# Fitting a nanobody to a Gordonia IPT/TIG domain protein

How do you grip a surface where aromatic rings, charged side chains and polar backbone lie side by side? Rings favor burial, while polar groups need a partner for the water they give up. Our site, on an IPT/TIG domain-containing protein from Gordonia, poses both problems. Every structure and outcome here is computed, and none is measured.

Here is the target: MHTSFTPARRAATAVLATGIALGGLVAVDSAADAAPRPTVSVSKTSNLNPNGEWLTVSGKGFSGKNFGIYVGLAQDNKYGPTKQNSFGETKWLKPNEIRGGKFTTRIKVKAVSGKINCKVNRCSIRTLSAHGVPDRTQDTKTPVSFRAF

And our starting nanobody: QVKLEESGGGLVQAGGSLRLSCAASERPFGDYGMAWFRQAPGAEREFVAVILWSSGSTYYADSVKGRFTISRDNAKVTVYLQMNNLKREDTAVYFCAVDYIPSRGETGAPEIYWGQGTQVTVSS

The predicted pose of the binder on its target:
Amino acid sequence: MHTSFTPARRAATAVLATGIALGGLVAVDSAADAAPRPTVSVSKTSNLNPNGEWLTVSGKGFSGKNFGIYVGLAQDNKYGPTKQNSFGETKWLKPNEIRGGKFTTRIKVKAVSGKINCKVNRCSIRTLSAHGVPDRTQDTKTPVSFRAF
Amino acid sequence: QVKLEESGGGLVQAGGSLRLSCAASERPFGDYGMAWFRQAPGAEREFVAVILWSSGSTYYADSVKGRFTISRDNAKVTVYLQMNNLKREDTAVYFCAVDYIPSRGETGAPEIYWGQGTQVTVSS
């Protein structure tokens, strides 16, 4: 179906370097050519119960902008940011649930749900901008696997 | 199942205006987005605009910002796209979509519903 989210990343316009002080080179904040990438941790990523497993998903470095993000299970070989047939269990986190760039949430995943089948395909927990917003800077991928029945 | 019916497409001269409507057959539960996408001949479908139902917050593609306005009528469960200063590049089939995720503390497979589309043709 729809994909054309061409790279919509505007060049991260320079966040001005405010730490002129010195020598430094505090490269950390001055990695200004690339904004910090969001990261995600998932409470359990292997040997998941195929009939349903609650996962805690925590993130940091997220923008909290626009309409927030989706967090969900997707089949890797079908994945696209607007391809709903690539998703199983998914949750929408609104901007006010991403505080200081961070969130913690729970989702229950199943190996087979929606139009995905993680028993025979590789699947991942994904984050991405909600509601079709073409901002790809919030995209993350954390592979997961389910045990056999 | 939500059904979406677009209307208001047609032929219009460049610089002109058109207003699209999309009525939903029922109100989805929760806070959902109603959006417009478009697909030009030979191209992939692309995002145009979205409005969140409860808050009325909007987001627009850069190519239409300042020219298009998305709005809603809650009582009729209808979203509108006002298109001003139309350009030849705006010629496309315009699709309405509802992006619904039943997630009030639960997870579930997301549903997106598409209308059949309405043709907008901008002539010079």

Numbering runs sequentially along each chain, without an antibody scheme. Initially, the binder's CDR2 loop covers target Phe67, while CDR3 lies across target Tyr70, Gln84, Phe87 and Thr90. Each round alters the parent sequence, meaning the best binder so far.

## 1. Thr58→Trp

Thr58→Trp appears to improve predicted binding, and we keep it. Both threonine and tryptophan at this CDR2 position only graze target Phe67, so the contacts leave the gain unexplained.

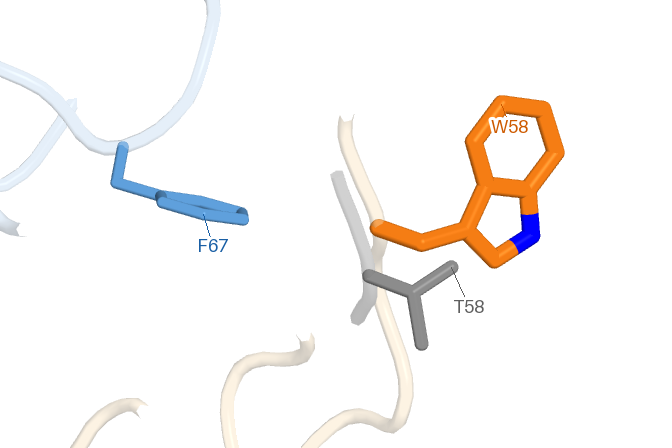
Thr58→Trp beside target Phe67, with the old side chain gray, the new one orange and the target blue. Only one of the repeated predictions is pictured each time, with dashes for its possible hydrogen bonds; only those that persist from model to model count as bonds in the text.

## 2. Gly33→Asn, Asp99→Asn, Ile101→Leu, Ile112→Leu

In this variant, modelled recognition is poorer than in the parent sequence. Asn33 in CDR1 gains a hydrogen bond to target His131, but position 99 in CDR3 loses its bonds to that histidine. Leu101 trades target Thr90 and Lys91 for His131, and Leu112 lacks the backbone bond to target Gln84. Any of these losses could contribute.

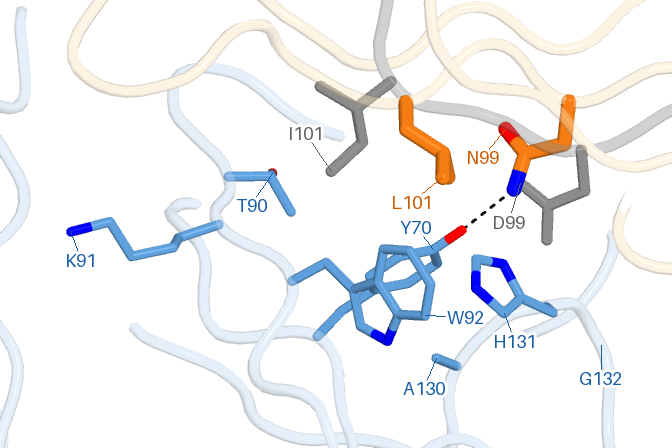
Ile101→Leu and Asp99→Asn with target Tyr70, Thr90, Trp92 and His131.

## 3. Ile101→Val, Ile112→Gln

The computed affinity of this CDR3 pair comes out ahead, and both swaps stay. Valine, one carbon smaller, retains the packing on target Tyr70, Thr90, Lys91 and Trp92. Glutamine brings an amide that bonds to the backbone of target Thr82 and Gln84. That is a plausible benefit, though neither swap is tested alone.

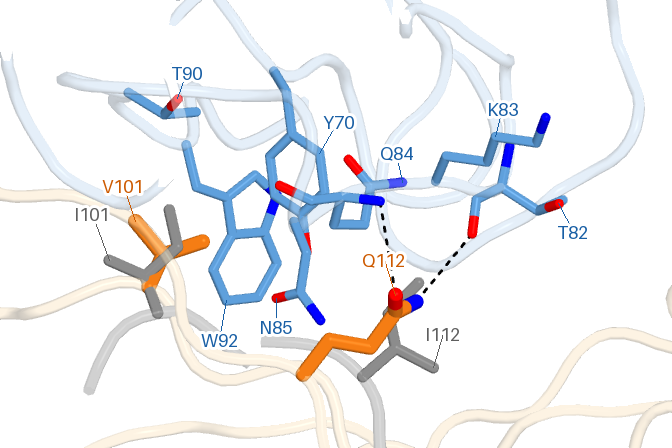
Ile101→Val and Ile112→Gln with target Tyr70, Thr82, Gln84 and Trp92.

## 4. Asp31→Trp, Asp99→Asn, Glu106→Val, Gly108→Thr

Together, these swaps are predicted to impair binding severely. In CDR1, Trp31 forfeits aspartate's salt bridge to target Lys94. In CDR3, Thr108 loses glycine's backbone bond to target Thr90, perhaps because a side chain hinders close approach. Positions 99 and 106 have little contact to lose. The whole pose also shifts, which makes blame hard to assign.

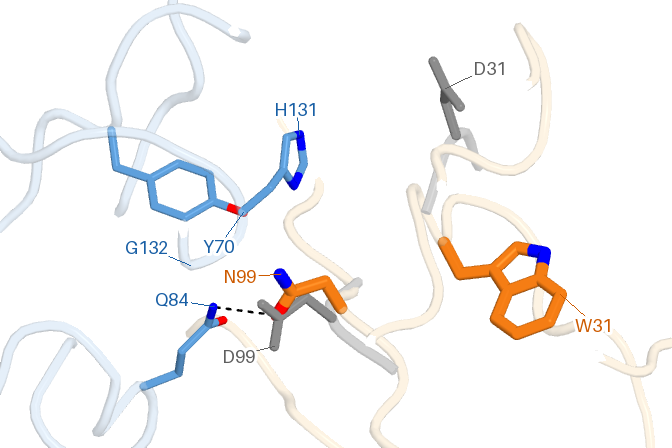
Asp99→Asn and Asp31→Trp with target Tyr70, Gln84 and His131, the old binder overlaid on the new pose.

## 5. Thr107→Asp

With Thr107→Asp, predicted recognition improves, and the swap joins the parent sequence. Threonine rests against target Glu89, whereas aspartate forms a salt bridge with target Lys91. The backbone of binder Glu106 now bonds to that lysine too. Pairing opposite charges probably helps anchor this stretch of CDR3.

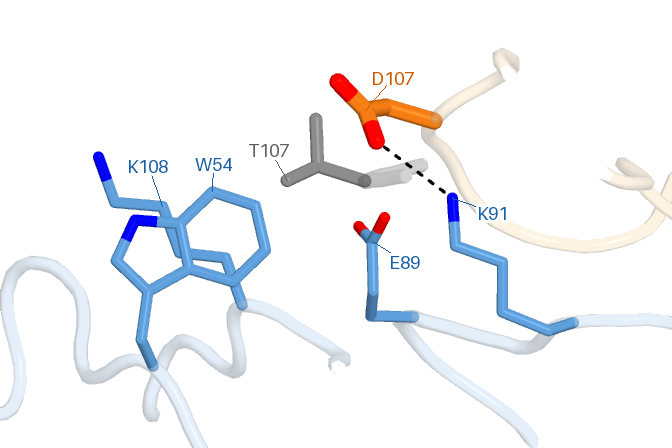
Thr107→Asp with target Trp54, Glu89, Lys91 and Lys108.

## 6. Val101→Phe

The expected affinity of the Val101→Phe variant falls far behind. The ring still meets target Tyr70, Thr90 and Trp92 but loses Lys91, and binder Gln112 loses its bond to the backbone of target Gln84. An aromatic neighborhood might seem to invite another ring, yet this one may be too bulky.

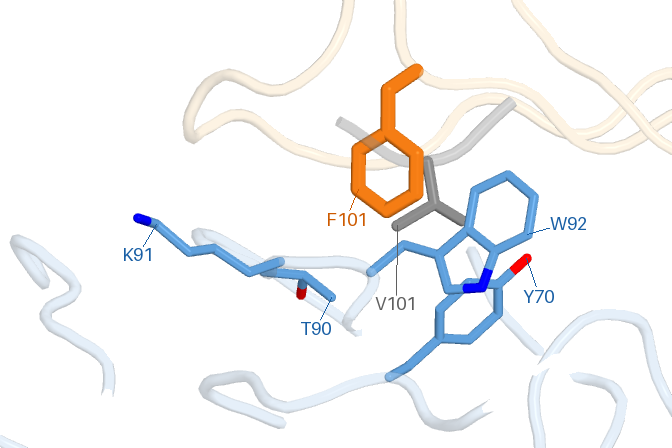
Val101→Phe among target Tyr70, Thr90, Lys91 and Trp92.

## 7. Trp58→Thr, Ser103→Thr

This pair appears to weaken predicted binding sharply. Position 58 still skims target Phe67, while position 103 in CDR3 loses its light contacts. Although binder Asp99 gains packing on target Tyr70, three polar links vanish: binder Pro102's backbone bond to target Trp92, and those from binder Glu106 and Asp107 to target Lys91.

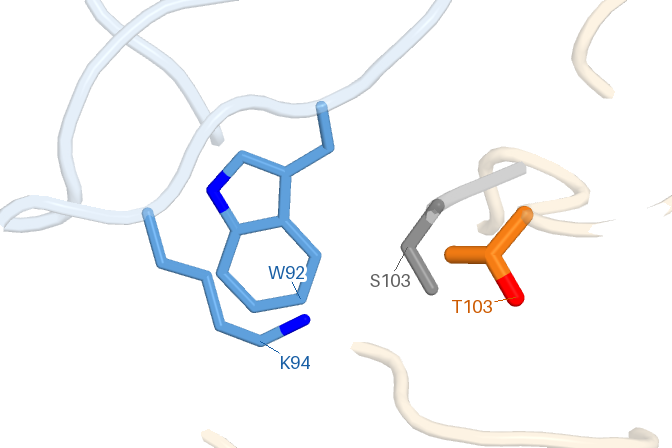
Ser103→Thr with target Trp92 and Lys94.

## 8. Pro28→Leu, Trp58→Thr, Tyr100→Arg, Ser103→Thr

Here, modelled recognition is better than in the parent sequence, and all four swaps carry forward. Thr103 now settles against target Trp92, and binder Asp99 against target Gln84.

Notice that we have repeated the previous round with two additions, Leu28 in CDR1 and Arg100 in CDR3. One or both must reverse the outcome, yet neither position holds a steady target contact before or after. They may act through loop shape.

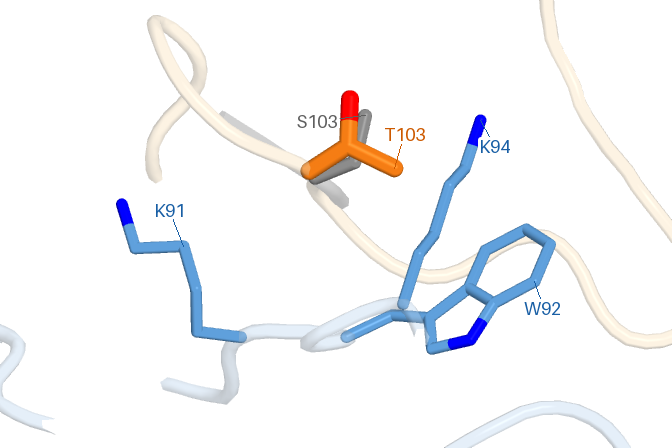
Ser103→Thr with target Lys91, Trp92 and Lys94.

## 9. Val101→Leu, Arg104→Gly

Set against the parent sequence, computed affinity comes out far behind. Leu101 loses valine's contact with target Trp92. Arg104 only brushes target Glu97, and its replacement makes a backbone bond to target Lys91, but binder Glu106 and Asp107 both release that lysine. Leucine's shape or glycine's flexibility could be unsettling CDR3.

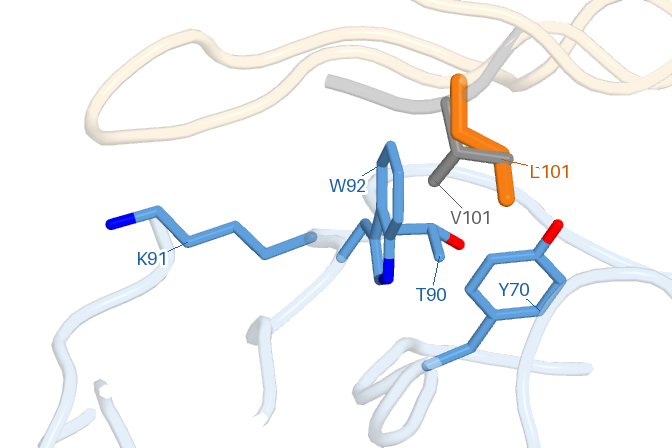
Val101→Leu with target Tyr70, Thr90, Lys91 and Trp92.

## 10. Thr103→Ala

Thr103→Ala is predicted to impair binding greatly. Alanine gives up the packing on target Trp92. Binder Pro102 also loses its backbone bond there, and binder Glu106 and Asp107 lose their links to target Lys91. Since this swap stands alone, we can infer that threonine helps seat the surrounding loop.

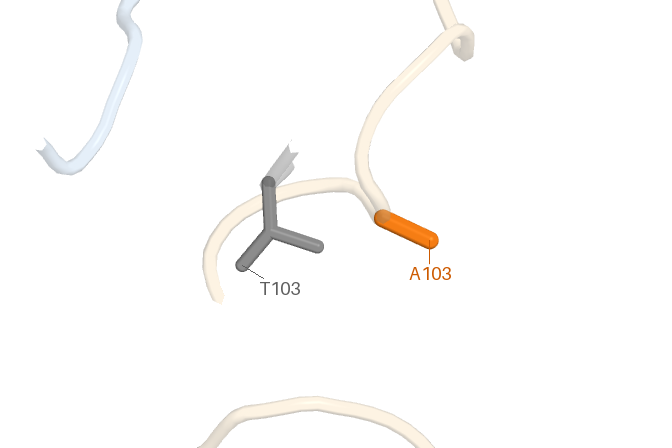
Thr103→Ala, the old binder overlaid on the new pose, with no target residue near enough to draw.

## 11. Pro102→Asp

In the Pro102→Asp variant, predicted recognition is poorer. The backbone bond to target Trp92 disappears, as does binder Glu106's bond to target Lys91, although binder Val101 gains contact with that lysine. Proline's ring restricts the backbone and may hold CDR3 ready to pair with the target strand.

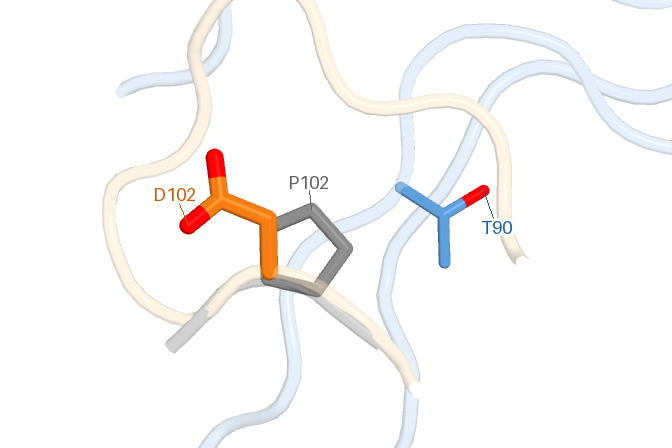
Pro102→Asp beside target Thr90.

## 12. Leu52→Val, Val101→Glu

This variant's modelled affinity trails by a wide margin. In CDR2, the shorter Val52 keeps target Phe67 but no longer reaches Trp92 or His131. Glu101 gains a salt bridge to target Lys94 while leaving Tyr70 and Thr90, and binder positions 102, 103 and 106 lose contacts. A new charge pair seems insufficient to repay so much lost packing.

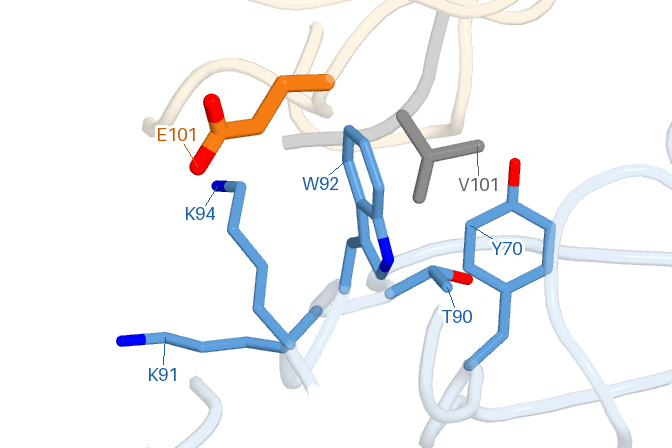
Val101→Glu with target Tyr70, Thr90, Trp92 and Lys94.

## 13. Asp99→Glu, Pro110→Leu

These CDR3 swaps appear to impair predicted binding. Locally, both add contacts: the longer Glu99 keeps the bond to target Tyr70 and adds bonds to Gln84 and His131, while Leu110 reaches target Tyr70 and pairs with the Gly88 backbone. However, binder Val101 leaves target Thr90, and binder Pro102 and Thr103 lose their hold on target Trp92. Those losses may outweigh the gains.

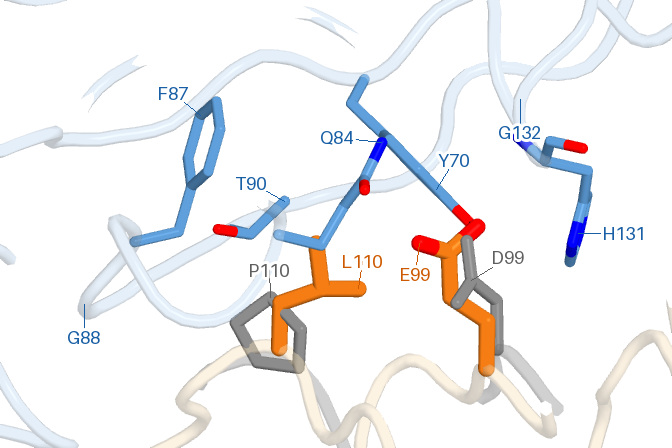
Pro110→Leu and Asp99→Glu with target Tyr70, Gln84, Phe87, Gly88 and His131.

## 14. Gly33→Ala, Val101→Ile, Ala109→Pro, Gln112→Ile

With these swaps, computed recognition is much poorer. Ala33 gains packing on target His131, Pro109 adds target Gly114, and Ile101 keeps valine's partners. But Ile112 has no amide, and the hydrogen bonds to target Thr82 and Gln84 go. Binder Pro102 and Thr103 again release target Trp92, so we have several suspects.

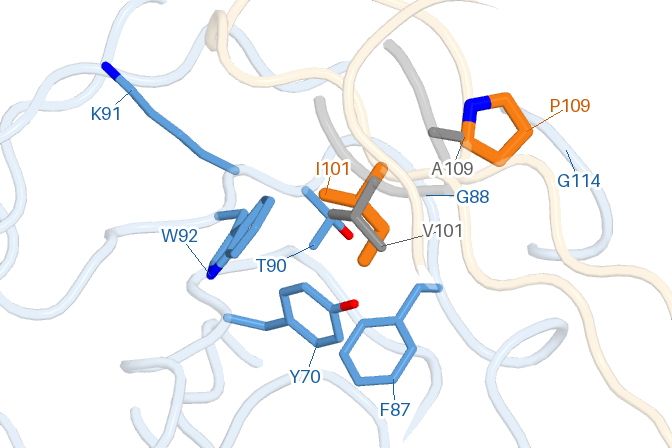
Val101→Ile and Ala109→Pro with target Tyr70, Gly88, Trp92 and Gly114.

## 15. Leu52→Glu, Glu106→Trp, Gly108→Gln, Pro110→Leu

The predicted affinity of this combination comes out far behind. Glu52 places a charge against aromatic rings and loses target His131. Trp106 exchanges the bond to target Lys91 for packing on Trp54. Leu110 again bonds to target Gly88, but Gln108 loses the backbone bond to target Thr90, as threonine does in round 4. Binder positions 102, 103 and 107 also lose their partners.

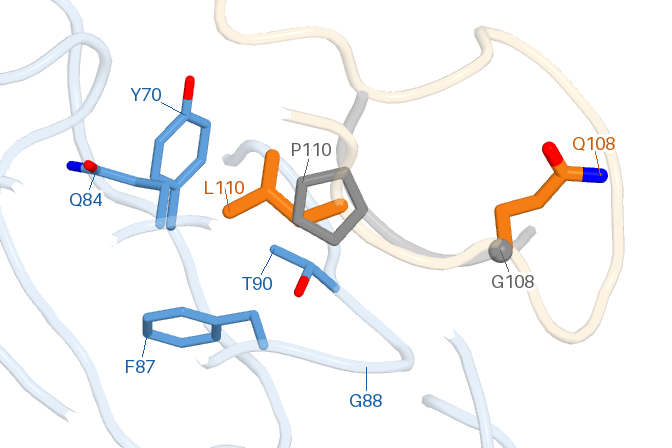
Pro110→Leu and Gly108→Gln with target Tyr70, Phe87, Gly88 and Thr90.

## What this target asks of a binder

The best design comes from round 8 and is predicted to bind far better than the start, with a confidently modelled interface. It carries Pro28→Leu, Tyr100→Arg, Ile101→Val, Ser103→Thr, Thr107→Asp and Ile112→Gln, with position 58 back at threonine.

Its sequence is: QVKLEESGGGLVQAGGSLRLSCAASERLFGDYGMAWFRQAPGAEREFVAVILWSSGSTYYADSVKGRFTISRDNAKVTVYLQMNNLKREDTAVYFCAVDRVPTRGEDGAPEQYWGQGTQVTVSS

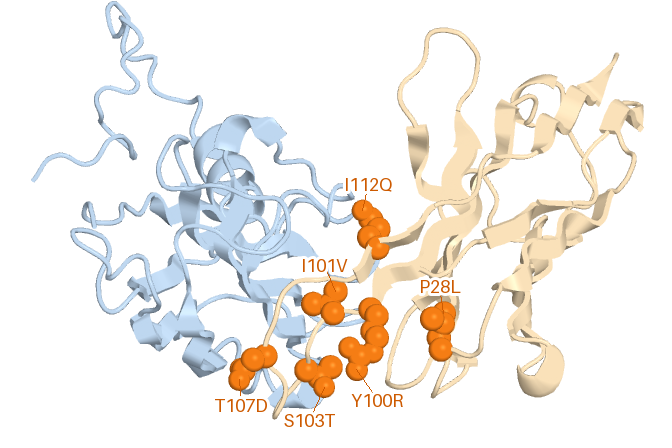
The final complex, target pale blue and binder pale orange, with side chains that differ from the start as orange spheres.

The predictions favor a CDR3 that follows the target strand from Thr90 to Trp92. Binder Pro102 and Gly108 supply backbone bonds, Val101 a compact hydrophobic group, Thr103 packing against target Trp92, and Asp107 a negative charge for target Lys91.

Around that core, they favor an amide at binder position 112 for target Thr82 and Gln84, and retaining binder Asp99 against target Tyr70 and binder Pro110 against target Phe87. Binder Phe47, Val50, Leu52 and Tyr59 provide nonpolar cover around target Phe67 and Pro134. Much of this evidence comes from grouped swaps or untested contacts, so the firmest preferences are at binder positions 101, 102, 103 and 107.

They disfavor a bulky ring at 101, aspartate at 102, trimming 103 to alanine and, less certainly, any side chain at 108. Above all, they argue against buying new contacts at the cost of the hold on target Lys91 and Trp92.